# A helical minibinder against a Ruminococcus recombinase

The target is a recombinase family protein from Ruminococcus, possibly just one domain of it, and the binder is a 63-residue miniprotein with three helices.

Target sequence: MIAAIPPLGYKFGKGSELALNPVAAEVVRYIFDMYLIVQNLSDVARLCNAHGFTGQLGKPFTSHSIGKILRNPVYCGYRVFNGHLKPVKTPVIITPDDFDEVQQLLCARNVLVGRKCRKTTIRINEIGE

Starting binder: NNKKTIARILRVLDFLERKLGPKHRKKIRKLREKVDKAEKGEISIKELKKYFFELLIEIHSNQ

Modelled complex:
């Protein structure tokens, strides 16, 4: 059985729309801020776990789960539909500037470790224009 | 850039001060003084990050 759960930082509200989970939303903001400062997925995961913060379903963070959070455009009000970013009516936790900067850093990291990176990522700031 | 990094450090300090209570308040205040020095150019962003990371280590190792 596949059960839908909201992304970390949100809870289901009226009509299954996403509403803020205030405590978890602060953890998400911490994750983004810390990655932008230290630029290391494992360090962010370690610091989150040391604080006693938990991910979805109470699970500890790993570099993989931090990476998944950092790549999710829902945090700046978008979802991916057929390869395109589409606006969603969700509370915004992360600014488009911070989200776009994280994507650039993650892309640069992939190049450094010999992985392919998409040639161009559409910037969130440019979508609403 | 340096302004964005400083803003992020300050947001993290605000968050930690709320979550950790008064136990680490003096250490957080001292780091805010380092932020002020970095804004004035008296210390570099690299030095500020070093003090910031040292604070994070101290908070976790002191329970």

The structures here are computed, and every change in binding is a prediction, not a measurement.

The starting design lays helices 1 and 3 against a mostly helical face of the target. On helix 1, Lys4, Arg8, Arg11 and Arg18 form salt bridges with an acidic rim made of target Glu26, Asp33, Asp98 and Glu101. Binder Ile9, Val12, Phe15 and Leu16 cover a greasier strip that includes target Tyr30, Met34, Ile37 and Phe53. From helix 3, Phe52, Leu56 and His60 span the surface from target Ile37 to His51.

Each round makes one or more replacements in the running best, which at first is this starting design.

## The central strip and its edges

Round 1 combines Ile9Val, Val12Ala, Phe52Ser and Phe53Tyr. Originally, Ile9 touches target Ile37, Val12 meets Tyr30 and Met34, Phe52 covers Met34 and Ile37, and the binder's Phe53 grazes Arg46. When these replacements are introduced, the predicted complex is far weaker. Tyr53 gains hydrogen bonds to target Asp43 and Arg46, but Ala12 loses Met34 and Ser52 makes no steady contact. Shrinking several nonpolar side chains together probably leaves the strip underfilled.

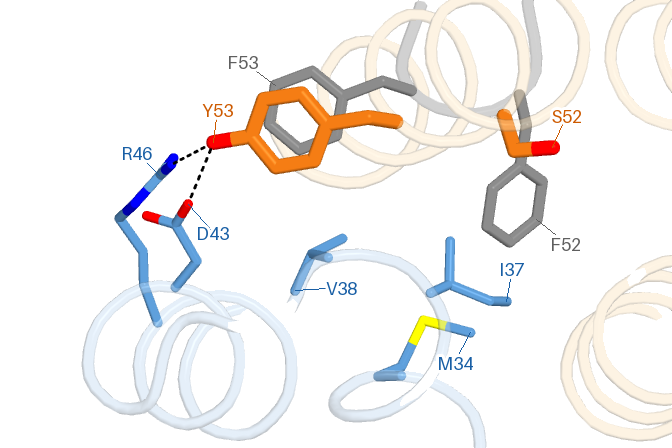
Phe53Tyr and Phe52Ser near target Met34, Ile37, Asp43 and Arg46, with old side chains gray, new ones orange and target residues blue. These views use one predicted model apiece and draw its polar contacts as dashes; only those that persist from model to model count as bonds in the text.

Round 2 tries Val12Arg, Ile28Leu, Ile57Asn and His60Ala. Val12 sits against target Tyr30 and Met34, His60 touches Ala50 and hydrogen-bonds to His51, and neither isoleucine has a steady partner. In terms of predicted binding, this set makes the binder inferior to the running best. Arg12 trades target Met34 for a salt bridge with Asp33, Asn57 hydrogen-bonds to Arg46, and Ala60 keeps only faint contact. A charge in the greasy strip is a plausible cost, though it is not tested alone.

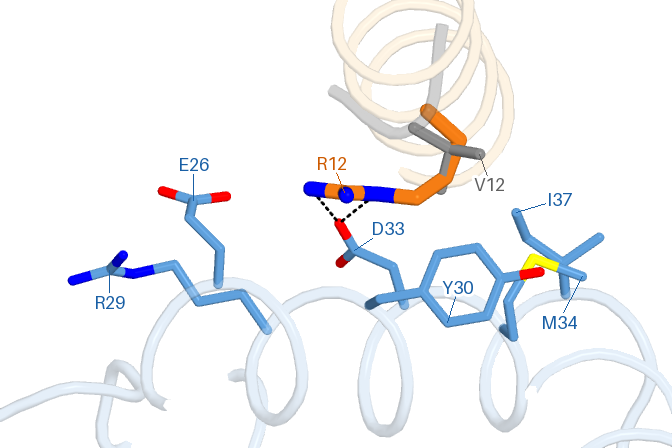
Val12Arg with target Tyr30, Asp33, Met34 and their neighbors.

Round 3 is Lys49Ile, on helix 3, where the lysine only brushes target Ile37. The predicted affinity roughly equals that of the running best. Ile49 settles against Ile37 and the binder's Phe53 reaches target Val38, but this extra packing at the margin seems to add little. Lys49 stays.

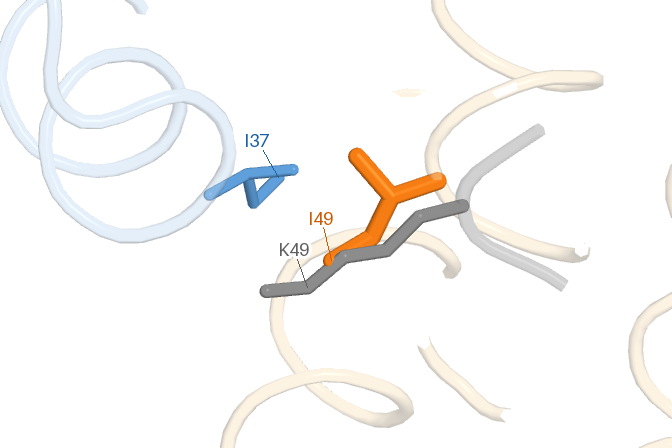
Lys49Ile beside target Ile37.

Round 4 brings Arg8Phe, Val12Leu, Phe15His and Leu56Tyr. Arg8 lies along target Asp33, Leu36 and Ile37 and pairs with Asp98 and Glu101. Val12 meets target Tyr30 and Met34, Phe15 meets Glu26, Tyr30 and Phe53, and Leu56 meets Met34 and Leu47. Should these replacements be adopted, the target is expected to be held far more weakly. No reliable pose emerges, so there are no new contacts to read. Lost charge at position 8 and crowding at 12 and 56 are possible causes.

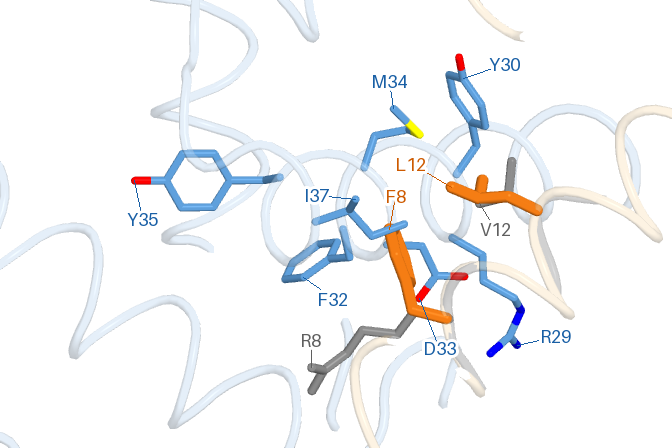
Arg8Phe and Val12Leu laid onto the earlier design's pose, near target Tyr30, Asp33, Met34 and Ile37.

Round 5 makes one replacement, Phe52Trp, at the ring covering target Met34 and Ile37. The variant is predicted to lower affinity. Trp52 keeps both partners, while binder His60 loses its hold on target His51. The larger ring may nudge helix 3 out of place, although the contacts alone do not settle the cause.

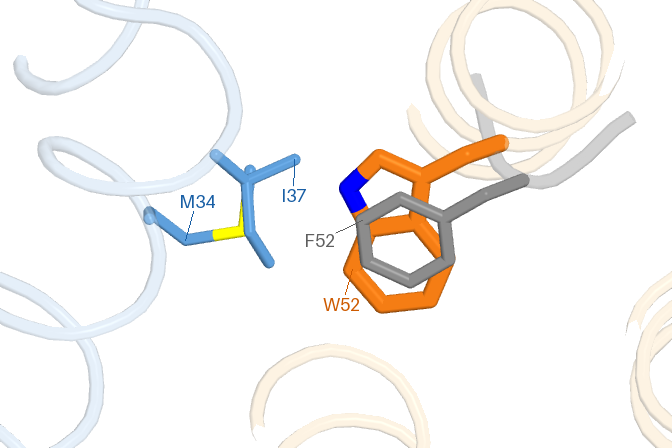
Phe52Trp against target Met34 and Ile37.

## Helix 1 and the acidic rim

Round 6 combines Lys4Arg, Arg8Glu, Lys19Glu and Phe52Trp. Lys4 pairs with target Glu101, Arg8 with Asp98 and Glu101, Lys19 skims Val23 and Glu26, and Phe52 covers Met34 and Ile37. With these changes, the modelled complex is far weaker, and its arrangement is uncertain. The new glutamates would face an already negative surface, so repulsion likely adds to the cost of Trp52.

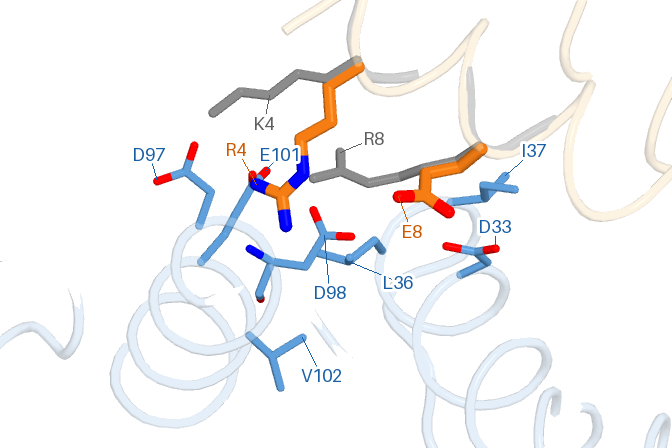
Arg8Glu and Lys4Arg laid onto the earlier design's pose, near target Asp33, Asp97, Asp98 and Glu101.

Round 7 tests Arg8Lys, Ile9Leu, Lys19Met and Leu56Met. Arg8 bridges target Asp98 and Glu101, Ile9 touches Ile37, Lys19 is at the fringe by Glu26, and Leu56 lies on Met34 and Leu47. The resulting binder is predicted to be inferior to the running best. Leu9 keeps target Ile37, Met19 finds Phe53, and Met56 swaps Met34 for His51. Lys8 still pairs with target Asp98, but Glu101 loses its bridges to both positions 4 and 8. Lysine's compact tip may span the acids less well than arginine's broad guanidinium group.

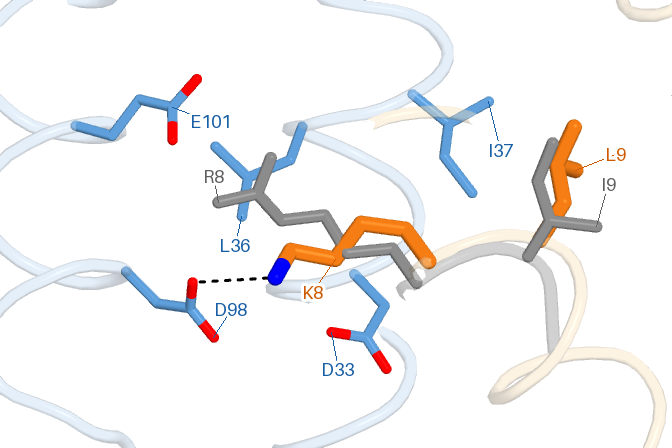
Arg8Lys and Ile9Leu near target Asp33, Leu36, Ile37, Asp98 and Glu101.

Round 8 introduces Arg8Tyr, Ile9Leu, Arg11His and Leu56Tyr. The arginines together engage target Asp33, Asp98 and Glu101, while Ile9 rests on Ile37 and Leu56 on Met34 and Leu47. The computed affinity trails that of the running best by a wide margin. The variant has no dependable placement on the target. Removing both charges from the rim is a likely reason, though the bulky Tyr56 could also contribute.

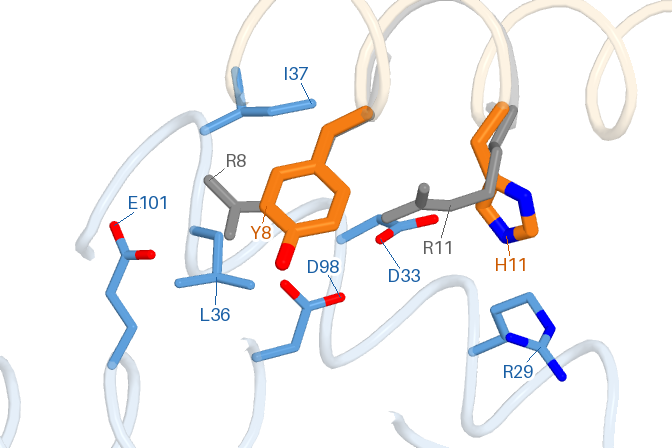
Arg8Tyr and Arg11His laid onto the earlier design's pose, near target Asp33, Asp98 and Glu101.

## The end of helix 3

Round 9 takes His60Ala on its own. The histidine lies against target Ala50 and His51 and hydrogen-bonds to the latter. Should it give way to alanine, the target is expected to be held more tightly, and this design becomes the running best. Ala60 hardly reaches either residue, while binder Leu16 gains contact with target Phe53. The contacts do not fully explain the gain, but a small, helix-favoring residue may let the binder seat more comfortably. It also suggests that losing the His60 hydrogen bond was not itself the problem in round 5.

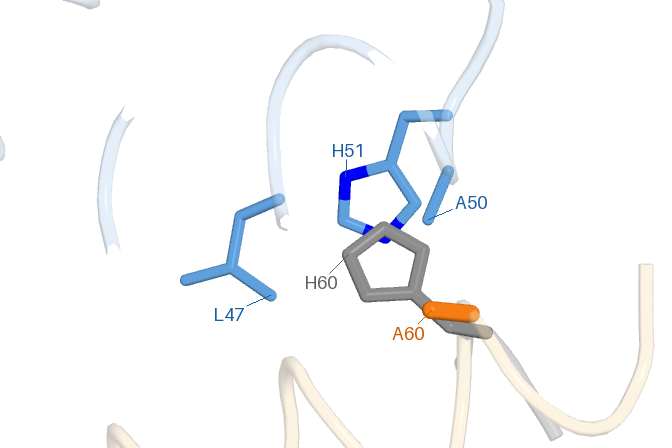
His60Ala beside target Leu47, Ala50 and His51.

Round 10 moves next door with Ile59Arg. In the running best, Ile59 leans on target His51. This variant is predicted to lower affinity sharply. Arg59 finds no steady partner, and new contacts elsewhere, including a salt bridge from binder Lys19 to target Glu26, do not compensate. A nonpolar side chain probably suits the face of His51 better than a long, charged one.

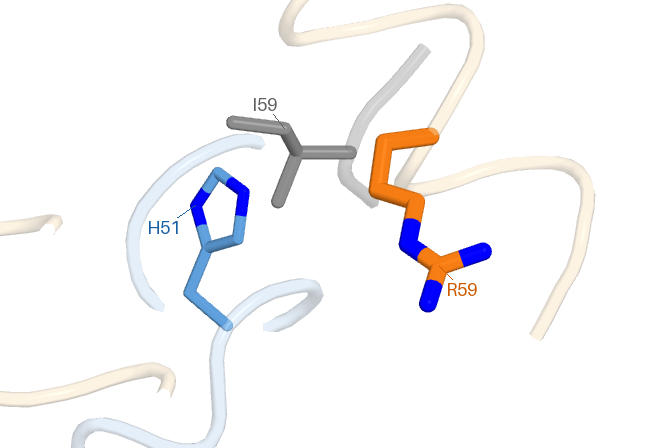
Ile59Arg beside target His51.

## The pocket by target Asp98 and Glu101

Round 11 is Arg8Asn alone, at the residue that runs along target Asp33, Leu36 and Ile37 and pairs with Asp98 and Glu101. When it is introduced, the predicted complex is far weaker. Asn8 still touches Leu36 and Ile37 but forms no salt bridges, and a new one from binder Lys4 to target Asp98 does not make up for them. This isolates Arg8 as important, most likely for its combination of reach and positive charge.

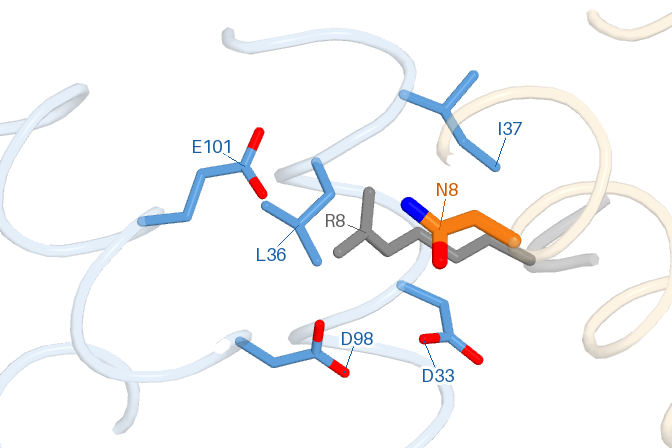
Arg8Asn with target Asp33, Leu36, Ile37, Asp98 and Glu101.

## Around target Leu47 and His51

Round 12 combines Lys19Ala, Phe53Met, Leu56Gln and Ile57Asn. At this point Lys19 touches target Phe53, while the binder's own Phe53 meets Val38, Asp43 and Leu47. Leu56 lies on target Met34 and Leu47, and Ile57 grazes Leu47. In terms of predicted binding, the set makes the binder superior to the running best, and all four replacements are carried forward.

Ala19 keeps its contact, and Met53 fits among target Met34, Val38 and Leu47. Gln56 retains the leucine's partners and adds hydrogen bonds to target Tyr30 and His51, while Asn57 hydrogen-bonds to Arg46. Flexible packing with polar partners at its edge may suit this patch, but no one replacement can take the credit.

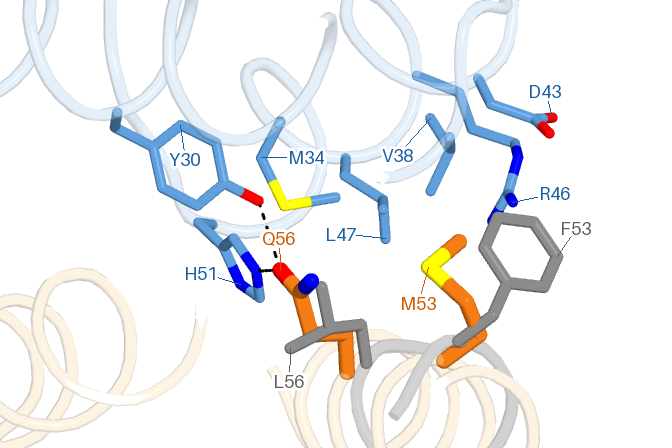
Leu56Gln and Phe53Met among target Tyr30, Met34, Val38, Leu47 and His51.

Round 13 restores the leucine with Gln56Leu, at the side chain now hydrogen-bonded to target Tyr30 and His51. The predicted affinity about equals that of the running best, so Gln56 stays. Leu56 nestles against target Met34, Leu47 and His51, with a backbone hydrogen bond to His51. Nonpolar packing apparently serves as well here, which suggests that the previous gain does not depend on glutamine.

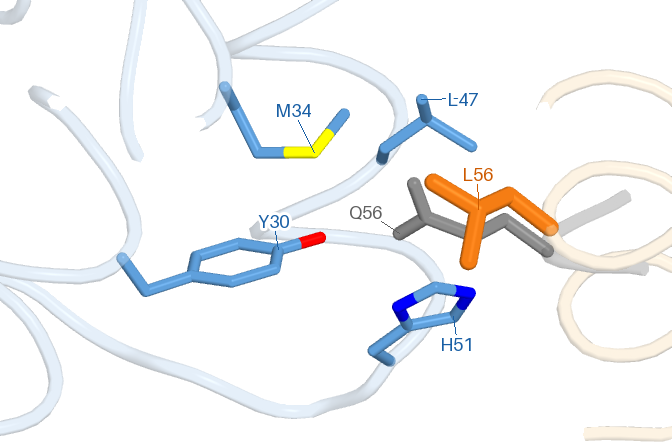
Gln56Leu with target Tyr30, Met34, Leu47 and His51.

## Along helix 1 and the outer faces

Round 14 tries Ile9Phe, Arg11Tyr, Arg18His and Ala19Ile. Ile9 touches target Ile37 and Ala19 touches Phe53, while Arg11 pairs with Asp33 and Asp98, and Arg18 with Glu26. Should these replacements be adopted, the target is expected to be held far more weakly. Phe9 and Ile19 keep their partners, but Tyr11 only rests on target Arg29 and His18 has no steady contact. The lost salt bridges are a likely cause, and Phe9 may also crowd binder Phe52, which loses target Ile37.

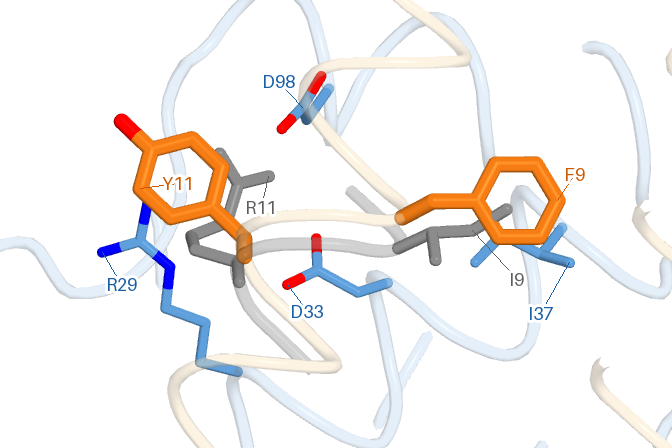
Arg11Tyr and Ile9Phe near target Arg29, Asp33, Ile37 and Asp98.

Round 15 tests Phe15His alone, at a ring lying against target Glu26, Val27, Tyr30 and Phe53. The variant is predicted to preserve affinity, more or less, and is not taken up. His15 keeps all these partners except Val27, so the site seems to tolerate a more polar ring.

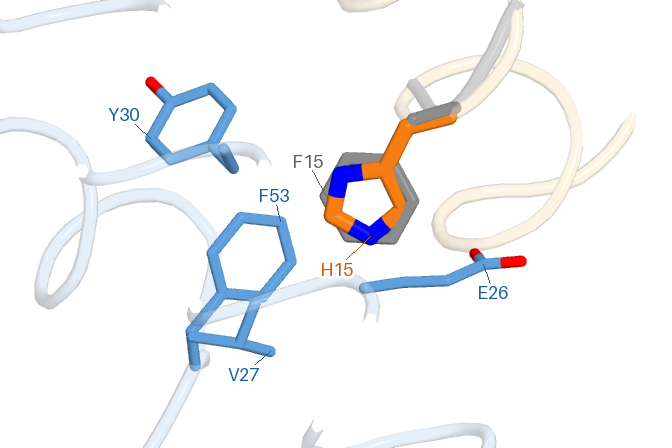
Phe15His among target Glu26, Val27, Tyr30 and Phe53.

Round 16 is Ile28Leu, on helix 2, where the isoleucine has no steady contact with the target. When it is introduced, the modelled complex is about as tight as before. Leu28 also stays clear of the target, as might be expected of a conservative swap away from the interface. Ile28 remains.

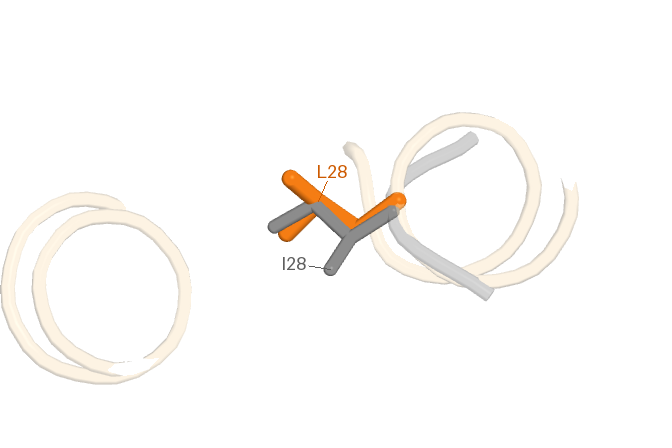
Ile28Leu, with no target residue close enough to be drawn.

Round 17 combines Ile6Arg, Ala7Glu, Lys34Phe and Ser61Asp, spread over all three helices at positions without steady target partners. For predicted binding, they leave the binder on par with the running best, and they are not kept. None of the new side chains engages the target, which probably explains why even changes of charge matter so little.

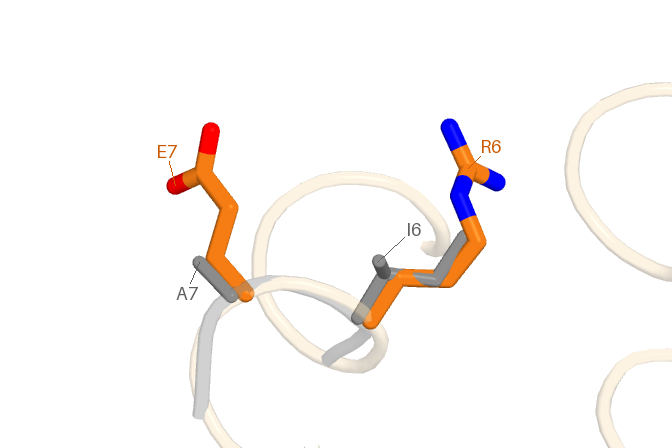
Ile6Arg and Ala7Glu, with no target residue close enough to be drawn.

Round 18 is Phe15Val, at the ring that meets target Glu26, Val27, Tyr30 and Phe53. The computed affinity roughly equals that of the running best, which stays unchanged. Val15 keeps only Glu26 and Tyr30. Together with the histidine result, this suggests that position 15 needs no aromatic ring, however well connected the phenylalanine looks.

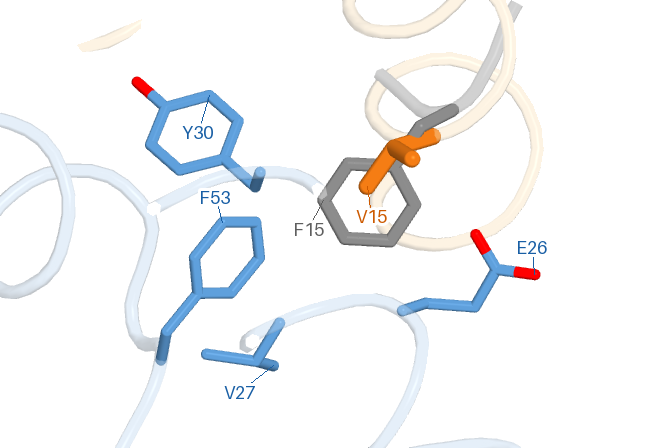
Phe15Val among target Glu26, Val27, Tyr30 and Phe53.

## What this target wants

The best design overall comes from round 12 and carries Lys19Ala, Phe53Met, Leu56Gln, Ile57Asn and His60Ala. It is predicted to bind far better than the starting design, with a confidently modelled interface.

Final binder: NNKKTIARILRVLDFLERALGPKHRKKIRKLREKVDKAEKGEISIKELKKYFMELQNEIASNQ

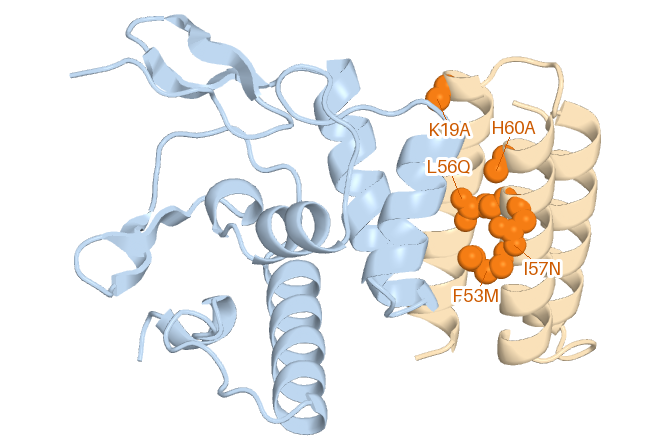
The whole final complex, with the target pale blue, the binder pale orange and side chains that differ from the start as orange spheres.

The predictions favor a positive helix 1 facing the acidic rim. The clearest case is Arg8, reaching target Asp98 and Glu101. Lys4, Arg11 and Arg18 complete that pattern, though none is changed alone. In the middle, they favor snug nonpolar side chains: Phe52 over target Met34 and Ile37, Ile59 against His51 and, on less direct evidence, Ile9 and Val12.

Along helix 3, the predictions favor a small residue at 60, with either glutamine or leucine at 56. Met53 and Asn57 belong to a favorable set with Ala19, but their separate shares are unknown. Positions 15 and 49, and the outer positions tested, accept the alternatives tried.

The changes to avoid are removing or reversing positive charge at the rim, hollowing out the nonpolar strip, enlarging position 52 to tryptophan and putting arginine at 59. An added hydrogen bond or contact does not by itself mean tighter predicted binding.